# Side-chain preferences of an antibody Fv against a Vibrio YdhG-like protein

A surface that mixes charged and nonpolar groups sets a binder two tasks: covering the hydrocarbon and compensating any charge it takes out of water. The target here, a YdhG-like domain-containing protein from Vibrio, presents such a surface, with lysines and acidic residues among hydrophobic side chains on helices and adjoining loops. All structures are computer models, and every outcome is a prediction made by evaluating them, with nothing measured.

Target sequence: MQYDLDVRSDHKTLFLLIRRILIEDFKLLETRKQRITSYSTPNGGVCHMRTTKSGVDIGFLKGIHMIDTYNKLTGTGKVMRVLSIKDAELKIIIHYLSQAIKISTTTR

Starting Fv: VH: QITLKESGPTLVKPTQTLTLTCTVSGFFLDYFNVNWIRQPPGKALEWLGVILDDGSTYYNAAFMSRLTITKDNSKNQVVLTMNNMDPVDTATYYCARSAAFDWSLMFDYWGQGTLVTVSS VL: DIQMTQSPSSLSASVGDRVTITCKASQDISRYLAWYQQKPGKAPKLLIYDASRRETGVPDRFSGSGYGTDFTFTISSLQPEDIATYFCQQYYSYPFTFGQGTKLEIK

A model of the two together, with the target as the first chain:
């Protein structure tokens, strides 16, 4: 499971911090898959997360609909966008997570 | 690390206005709701109202004519104002956090509460 | 307003007993039901939400079930520190409403 790698990563502290926000603050459902960990509402998927060499990546499934207020989203795909996090800038992280959850409840 | 704390007067005379401040830490009022709940001595909890992440408010109809909830996100403060206090309003008043989504409106963090006594 | 009715209003049990508390909503609230523990002189503490989902850090002896109007809260093996009053609460629609509470005591 990718989760097992993430909790042993050099970036495990940041991963677990963001995981705590997703589960404990936003009450999302976690599904651990072989290659990624996914987070969903009762109405559908929101994002997935994994560690990288430089930090934590969050892939937003409906990322094209997000407003990139802090110019931190990347990706050239049709729908998905990525937030690459190196530091625990909590307000910025919560901004993107909250927006992604709202989009997942209002769009398909 | 998430905390809420109620502050304000503990004794109020009948007809006076109660003002309570909830000071929060460990989360941002821009992204979470804050509810006010009270509990008369020995009685059930009673929801008063909520201020949402976006600043919208909803009040329990039983209190709506005399209740106002406001906030200042930059000061981490939520303020309850309740007019025309009566001895039956004697209760412990709590502020409580909830997330801003339909499945997450339960109260996951509560302040310690403050007892407000209304008597002459 | 949605009325929440708890049963029983008080309960006396021994350490190790299975304890069951029920909560009935006056209308369908789906799964939007929470359970709180309140010890004397303290604020309520969230134990269960979504009818059956434990809050982080809550011991697994606490569980909840139900959907619609009928909900059950269970302590599988009562511990001395579980002495408290327990409340259900609906968050389906405004105004949010609470059960009257169940006072749990040790024999």
């Amino acid at each position: 499971m990718q989760y097992d790698l993430d909790v042993r990563s050099d970036h495990k502290t940041l991963f677990l911090l963001i995981r705590r926000i997703l589960i404990e603050d936003f009450k999302l459902l976690e599904t651990r898959k072989q290659r990624i960990t996914s987070y969903s509402t009762p109405n559908g998927g929101v994002c997935h997360m994994r560690t990288t060499k430089s930090g934590v990546d969050i892939g937003f499934l409906k990322g094209i609909h997000m407003i990139d207020t802090y110019n931190k989203l990347t990706g050239t795909g049709k729908v998905m966008r990525v937030l690459s996090i190196k530091d625990a800038e909590l307000k910025i992280i919560i901004h993107y997570l909250s927006q992604a959850i709202k989009i997942s409840t209002t769009t398909r | 690390q998430i905390t809420l704390k109620e502050s304000g007067p503990t004794l109020v005379k009948p007809t006076q206005t109660l003002t309570l401040t909830c000071t929060v830490s460990g989360f941002f009022l821009d992204y979470f709701n804050v509810n006010w709940i009270r509990q008369p001595p020995g009685k059930a909890l009673e929801w008063l109202g909520v201020i949402l992440d976006d600043g919208s408010t909803y009040y329990n109809a039983a209190f709506m004519s005399r209740l106002t909830i406001t906030k200042d996100n930059s000061k981490n403060q939520v303020v309850l104002t309740m007019n025309n206090m009566d001895p039956v309003d004697t209760a412990t008043y709590y502020c409580a956090r909830s997330a801003a989504f339909d499945w997450s409106l339960m109260f996951d963090y509560w302040g310690q509460g403050t007892l407000v006594t209304v008597s002459s | 307003d949605i009325q929440m009715t708890q049963s029983p209003s008080s309960l006396s049990a021994s350490v190790g007993d299975r304890v069951t508390i029920t909560c009935k909503a006056s209308q369908d609230i789906s799964r939007y039901l929470a359970w709180y523990q309140q010890k004397p002189g303290k604020a309520p503490k969230l134990l269960i939400y979504d009818a059956s989902r434990r809050e982080t850090g809550v011991p697994d002896r606490f569980s909840g079930s139900g959907y619609g109007t009928d909900f059950t809260f269970t302590i599988s093996s009562l511990q001395p520190e579980d002495i408290a009053t327990y409340f259900c609460q609906q968050y389906y629609s405004y105004p949010f409403t609470f059960g009257q509470g169940t006072k749990l005591e040790i024999k």

Binder residues carry the prefix H: for the heavy chain or L: for the light chain, and target residues have no prefix. Numbering is sequential along each chain. Each round edits the baseline, the best design so far, and is compared with it.

## Heavy-chain contacts with the target helices

Round 1 puts phenylalanine in place of H:Tyr31, a CDR-H1 residue that lies against Lys91, Ile94, His95 and Ser98 and hydrogen-bonds to His95. The variant matches the baseline in silico and is not kept. Phenylalanine retains the packing on Lys91, Ile94 and His95, which suggests that the hydroxyl and its hydrogen bond add little.

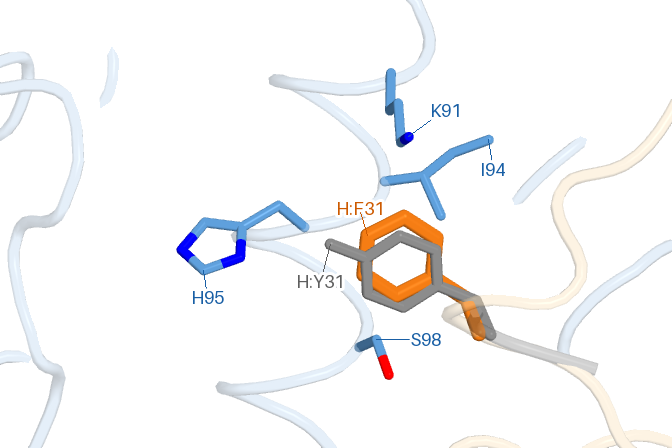
Phenylalanine (orange) in place of H:Tyr31 (gray), with target residues Lys91, Ile94, His95 and Ser98 (blue). These views use one predicted model apiece and draw its polar contacts as dashes; the text follows the consensus of the predictions, so the two can differ.

Round 2 tries aspartate in place of H:Ala99, which sits in CDR-H3 and just grazes Asp25. This design underperforms by a wide margin. No reliable pose emerges, so the cause is uncertain, but a larger, negative side chain could crowd the site and repel Asp25.

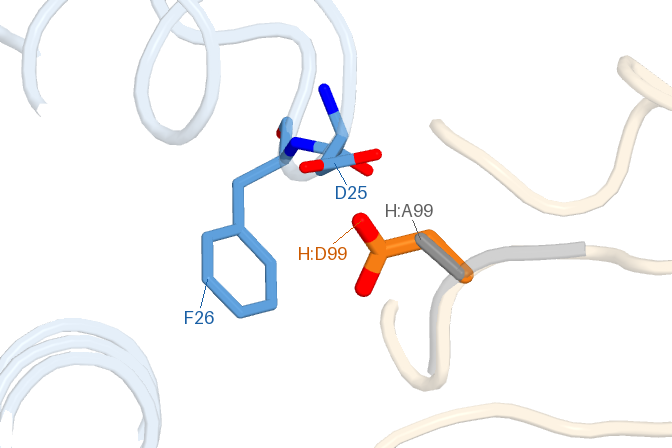
Aspartate in place of H:Ala99, overlaid on the baseline pose beside target Asp25 and Phe26.

Round 3 sets arginine in place of H:Phe28, whose ring extends from CDR-H1 over Leu90, Lys91 and Ile94. In silico the variant underperforms severely, and it cannot be placed on the target with confidence. A positive group is probably ill suited to a hydrophobic patch that also carries a lysine.

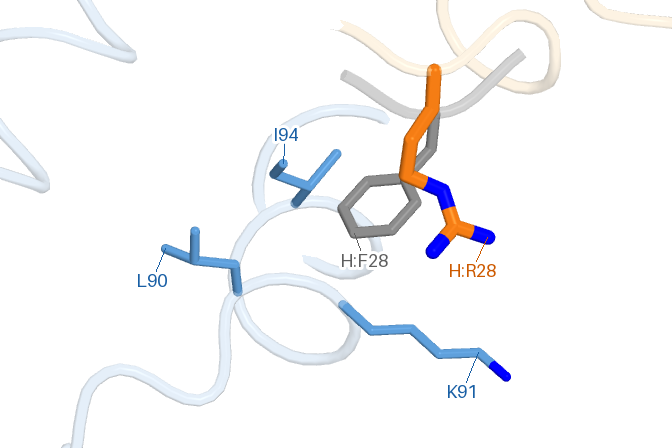
Arginine in place of H:Phe28, with target Leu90, Lys91 and Ile94.

Round 4 has histidine in place of H:Phe32, the CDR-H1 residue resting on Asp25 and Phe26. It underperforms the baseline. Histidine packs only against Phe26, and the hydrogen bond from H:Trp103 to the Phe26 backbone disappears. The smaller, more polar ring seems to fill this space less well.

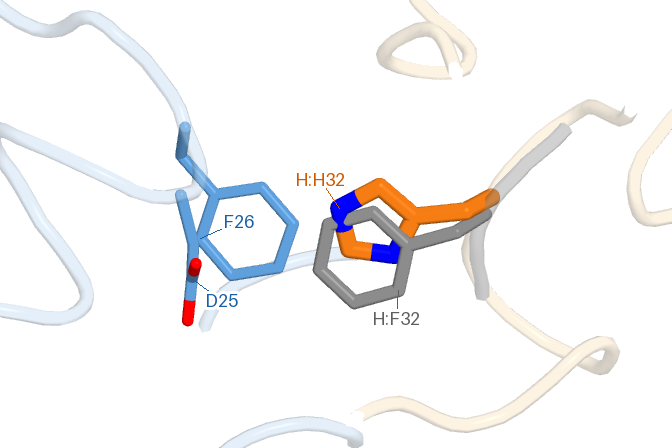
Histidine in place of H:Phe32, with target Asp25 and Phe26.

## The Lys27 loop and the Lys91 helix

Round 5 combines alanine in place of H:Ser104 in CDR-H3 with tyrosine in place of L:Glu55 in CDR-L2. The serine packs against Lys27, and the glutamate forms a salt bridge with it. The pair outperforms the starting design in silico, and both edits enter the baseline.

Alanine keeps the Lys27 contact, while tyrosine only brushes Glu24 and Lys27. H:Met106 now packs against Lys27 and H:Trp103 against Leu28. H:Asp108 loses its packing on the lysine but keeps its salt bridge, and the positive H:Arg97 ends up near that same lysine. With one acidic partner remaining, Lys27 may benefit from less polar surroundings along its stem, although neither edit can be credited separately.

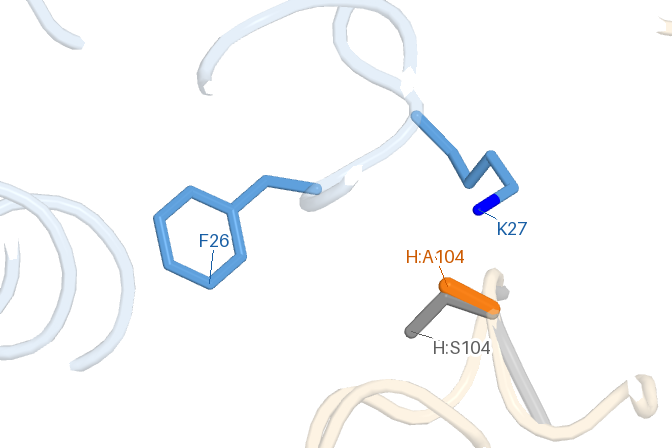
Alanine in place of H:Ser104, with target Phe26 and Lys27.

Round 6 introduces isoleucine in place of H:Trp103. This CDR-H3 tryptophan hydrogen-bonds to the Phe26 backbone and touches Lys27, Leu28, Thr41, Pro42, Ile101 and Thr105. The computed result is about level with the baseline, so tryptophan stays. Isoleucine reaches only Thr41. Elsewhere, H:Asp108 gains packing on Lys27 and L:Arg53 on Leu29, while L:Thr56 loses a hydrogen bond to Glu24. The contacts do not readily explain why so much lost packing is tolerated.

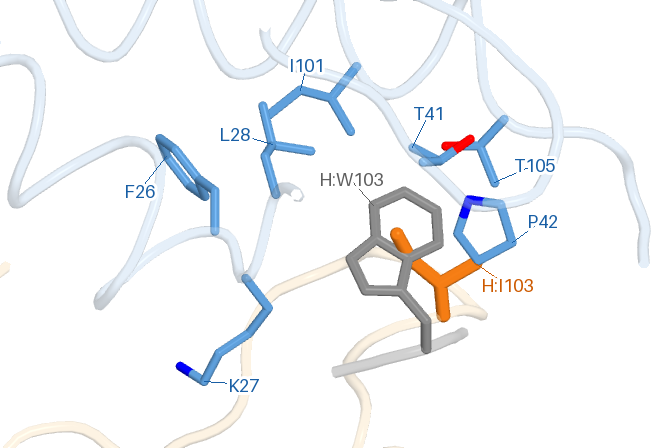
Isoleucine in place of H:Trp103, with target Phe26, Lys27, Leu28, Thr41, Pro42, Ile101 and Thr105.

Round 7 pairs tryptophan in place of H:Phe28, which covers Leu90, Lys91 and Ile94, with glutamate in place of L:Tyr49, a framework residue lying against Lys27. The variant performs on a par with the baseline and is set aside. Tryptophan covers the same patch, and glutamate makes a salt bridge to Lys27, but the H:Asp30 bridge to Lys91 and the H:Trp103 bond to Phe26 are lost. Gains and losses may cancel.

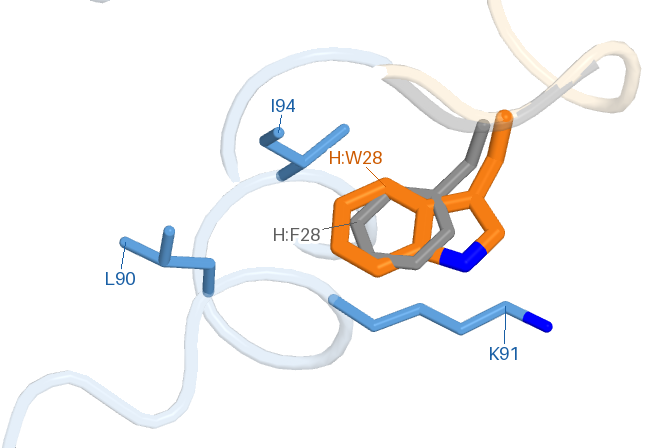
Tryptophan in place of H:Phe28, with target Leu90, Lys91 and Ile94.

Round 8 puts leucine in place of H:Tyr31, which spans Lys91, Ile94, His95 and Ser98. The edit underperforms heavily in silico. Leucine touches only Ser98, while H:Phe28 loses Ile94, H:Asp30 its bridge to Lys91, and H:Trp103 its contact with Leu28. Since phenylalanine is tolerated here, this helix appears to need a flat aromatic face, which a branched aliphatic chain cannot supply.

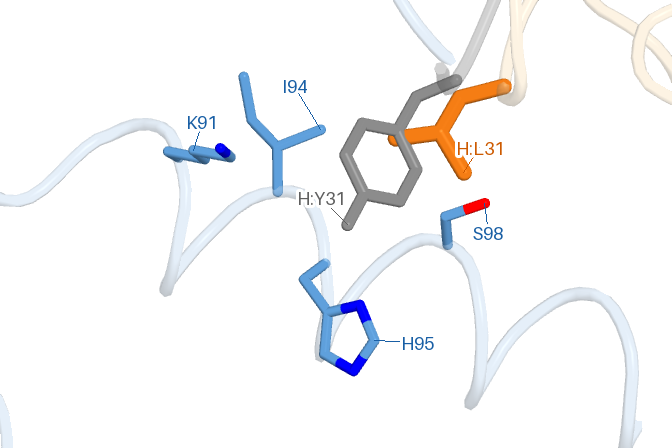
Leucine in place of H:Tyr31, with target Lys91, Ile94, His95 and Ser98.

## CDR-H3 and its surroundings

Round 9 tests glutamate in place of H:Met106, which lies along Lys27. The variant underperforms. Despite its opposite charge, glutamate scarcely reaches the lysine and forms no salt bridge. Among other shifts, H:Trp103 trades its hydrogen bond to Phe26 for one to Thr105 and leaves Ile101. The carboxylate probably gives up water without gaining a partner.

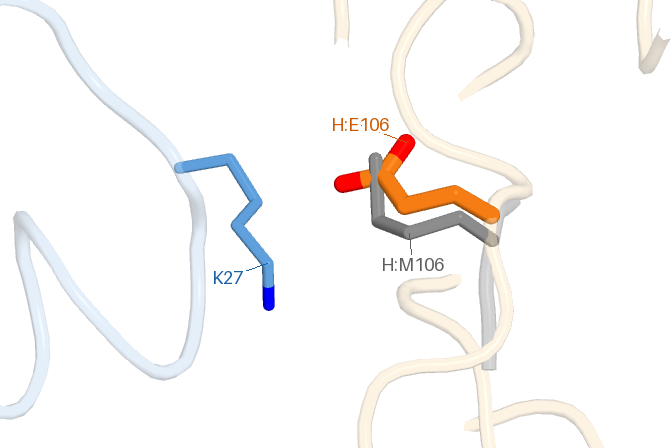
Glutamate in place of H:Met106, with target Lys27.

Round 10 joins arginine in place of H:Phe28, the ring on Leu90, Lys91 and Ile94, with leucine in place of H:Ala99, at the edge of Asp25. Together they greatly underperform the baseline, and modelling yields no dependable pose. Arginine alone has a similar effect in round 3, so little can be inferred about the leucine.

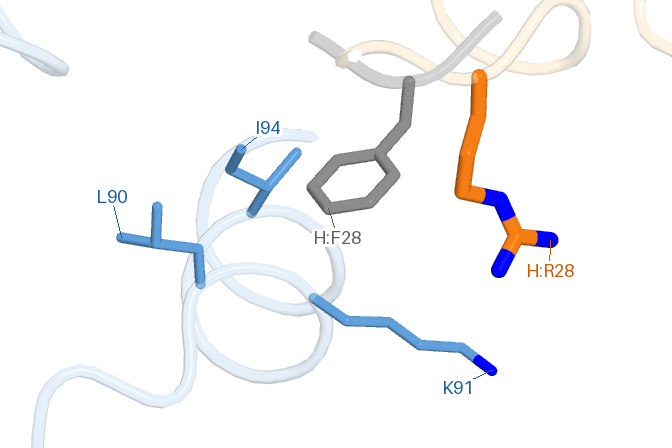
Arginine in place of H:Phe28, beside target Leu90, Lys91 and Ile94.

Round 11 uses valine in place of H:Phe101, which rests on Phe26, Ile101 and Lys102. In silico, it underperforms. Valine makes only glancing contact with Phe26 and Ile101, and H:Trp103 and H:Met106 lose their packing on Leu28 and Lys27, respectively. It is likely too short to span the two target helices as the ring does.

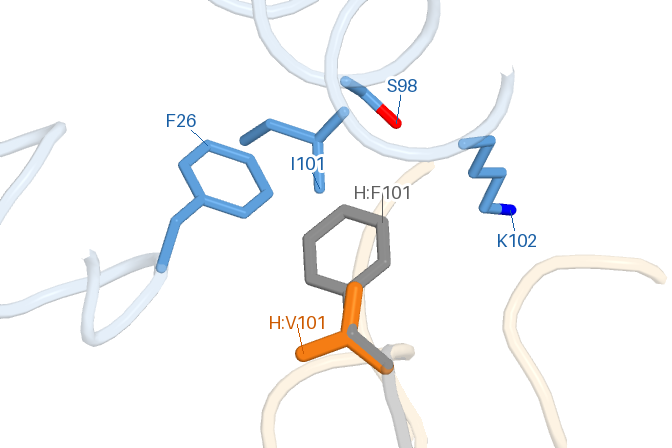
Valine in place of H:Phe101, with target Phe26, Ser98, Ile101 and Lys102.

Round 12 puts phenylalanine in place of H:Trp103, which bonds to the Phe26 backbone and sits among Lys27, Leu28, Thr41, Pro42, Ile101 and Thr105. This variant outperforms the baseline in silico and replaces it. Phenylalanine gives up the hydrogen bond but keeps all those packing partners. H:Asp108 gains packing on Lys27 and L:Arg53 on Leu29, and L:Thr56 loses its bond to Glu24. The same shifts accompany isoleucine, so a smaller side chain may let its neighbours settle, with phenylalanine also keeping the pocket filled.

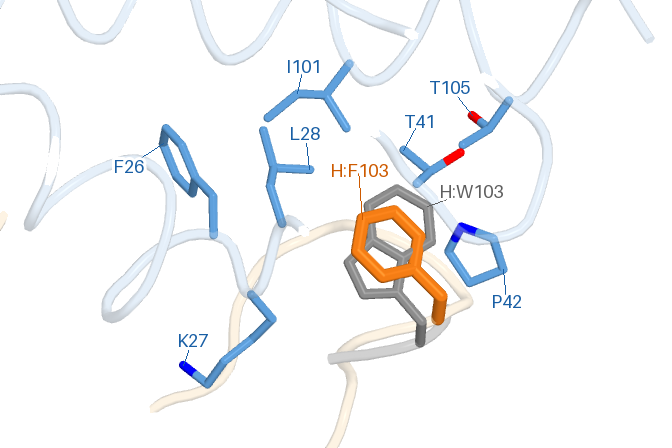
Phenylalanine in place of H:Trp103, with target Phe26, Lys27, Leu28, Thr41, Pro42, Ile101 and Thr105.

## Around the segment from Glu24 to Leu29

Round 13 tries histidine in place of L:Thr56, a CDR-L2 residue touching Glu24. Predicted performance is essentially unchanged, and threonine is retained. Histidine keeps the contact and adds a hydrogen bond to Glu24, while L:Tyr55 loses the packing it has on Lys27 in this baseline. The new bond may offer little beyond what water provides.

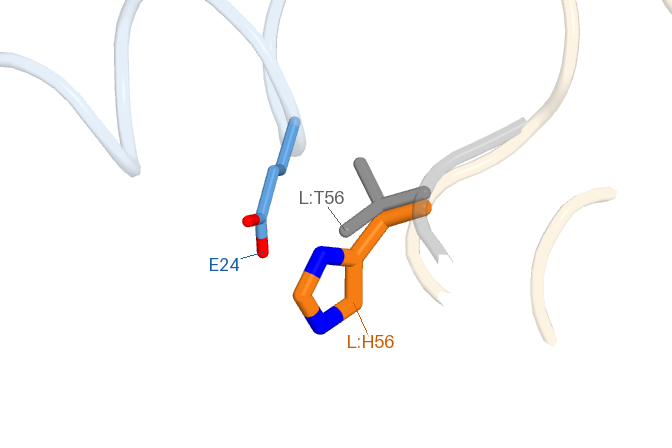
Histidine in place of L:Thr56, with target Glu24.

Round 14 brings glutamine in place of H:Asp53 in CDR-H2 and tryptophan in place of L:Arg53 in CDR-L2. The aspartate forms a salt bridge with Lys102, and the arginine hydrogen-bonds to the backbone of Lys27 and Leu28 while touching Leu29. The combination underperforms by a large margin. Glutamine hardly meets Lys102, H:Phe101 also loses that residue, and tryptophan keeps only the Leu29 contact. Losing the salt bridge, the backbone bonds or both could be responsible.

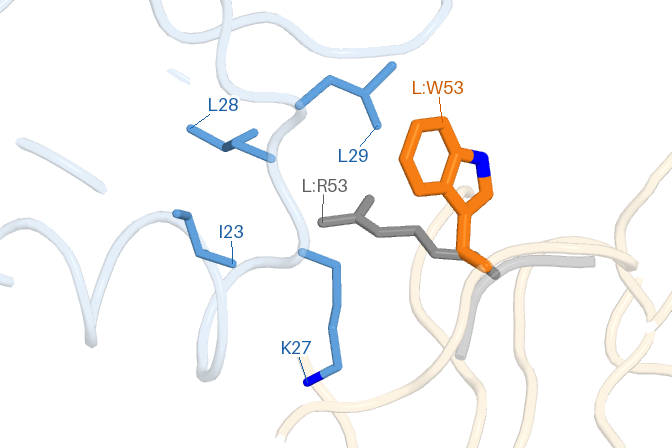
Tryptophan in place of L:Arg53, with target Ile23, Lys27, Leu28 and Leu29.

Round 15 sets glutamine in place of L:Tyr49, which flanks Lys27. The variant roughly ties with the baseline in silico and is not adopted. Glutamine only skims the lysine, and L:Tyr55 also loses its packing there, suggesting that these light-chain ring contacts contribute little.

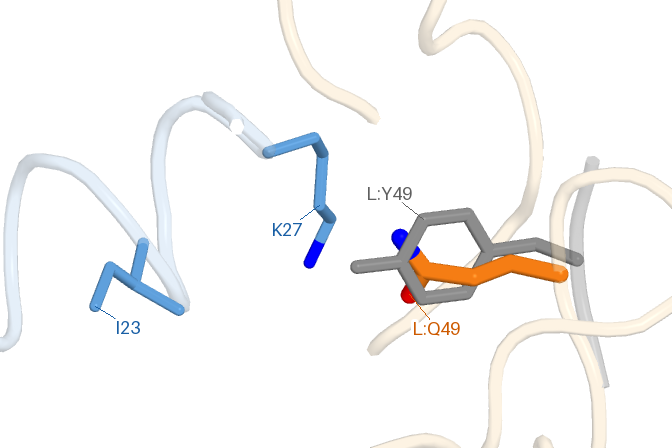
Glutamine in place of L:Tyr49, with target Ile23 and Lys27.

Round 16 has methionine in place of H:Asp108, a CDR-H3 residue that packs against Lys27 and forms a salt bridge with it. The design underperforms sharply. Methionine preserves the packing but not the bridge, and L:Arg53 loses its backbone bonds to Lys27 and Leu28. H:Arg97 is no longer close to the lysine's like charge, but that does not compensate. The aspartate, by now the only salt-bridge partner of Lys27, probably both neutralizes it and positions its loop.

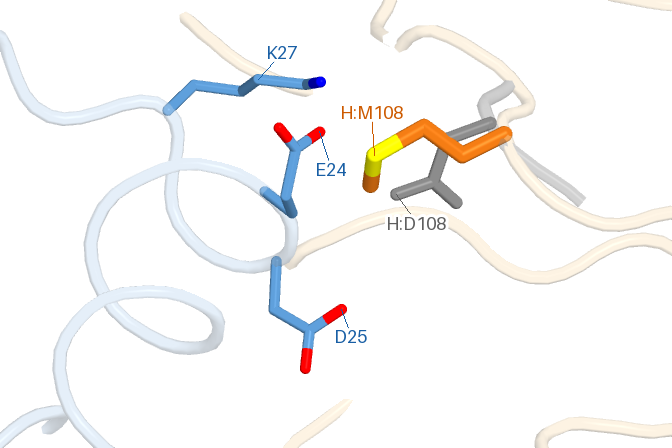
Methionine in place of H:Asp108, with target Glu24, Asp25 and Lys27.

Round 17 combines leucine in place of H:Ala99, which grazes Asp25, with tyrosine in place of H:Phe103, which contacts Lys27, Leu28, Thr41, Pro42, Ile101 and Thr105. In silico the pair strongly underperforms. Leucine presses against Asp25, Phe26 and Lys27. Tyrosine bonds to the Phe26 backbone but leaves Leu28, and L:Arg53 loses its bond to the Leu28 backbone. Crowding by leucine would fit the poor showing of every variant that enlarges H:Ala99, although neither edit is tested alone.

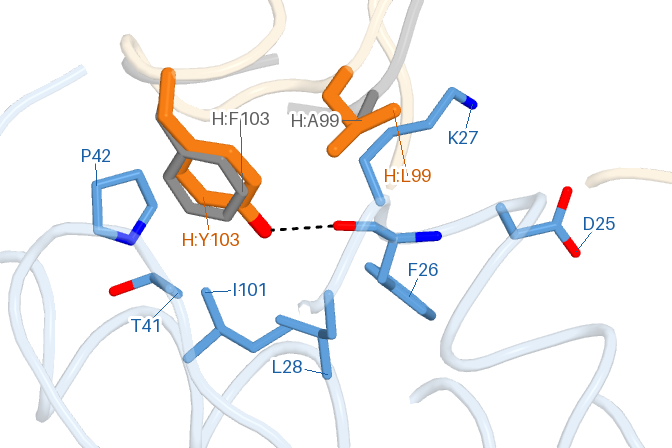
Tyrosine in place of H:Phe103 and leucine in place of H:Ala99, with target Asp25, Phe26, Lys27, Leu28, Thr41, Pro42 and Ile101.

## The interface as a whole

The best design is that of round 12, carrying H:Phe103, H:Ala104 and L:Tyr55. It far outperforms the starting Fv in silico, and its interface is predicted with confidence.

Final Fv: VH: QITLKESGPTLVKPTQTLTLTCTVSGFFLDYFNVNWIRQPPGKALEWLGVILDDGSTYYNAAFMSRLTITKDNSKNQVVLTMNNMDPVDTATYYCARSAAFDFALMFDYWGQGTLVTVSS VL: DIQMTQSPSSLSASVGDRVTITCKASQDISRYLAWYQQKPGKAPKLLIYDASRRYTGVPDRFSGSGYGTDFTFTISSLQPEDIATYFCQQYYSYPFTFGQGTKLEIK

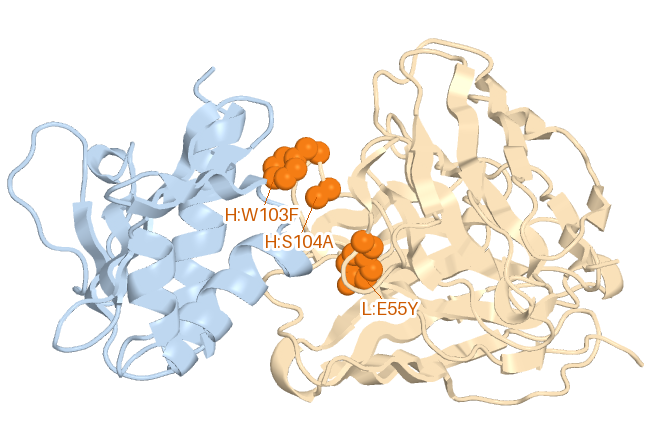
The whole final complex, with the target pale blue, the binder pale orange and side chains that differ from the start as orange spheres.

The predictions favor aromatic rings against the target helices: H:Phe28 and H:Tyr31 around Ile94, and H:Phe32 and H:Phe101 around Phe26. Phenylalanine serves about as well as tyrosine at H:31, and at H:103 it does better than tryptophan in the pocket by Leu28 and Pro42. At Lys27, they favor the carboxylate of H:Asp108 with nonpolar packing from H:Met106, along with H:Ala104 and L:Tyr55 taken as a pair. They also support a small residue at H:99 and, on joint evidence only, keeping H:Asp53 for Lys102 and L:Arg53 for the loop backbone. L:49 and L:56 tolerate the changes tried.

The edits to avoid, by these predictions, are those that put charge at H:28, H:99 or H:106, shrink the helix-facing rings to aliphatic or more polar side chains, or remove the acid at H:108. An added hydrogen bond or salt bridge does not by itself imply better predicted binding.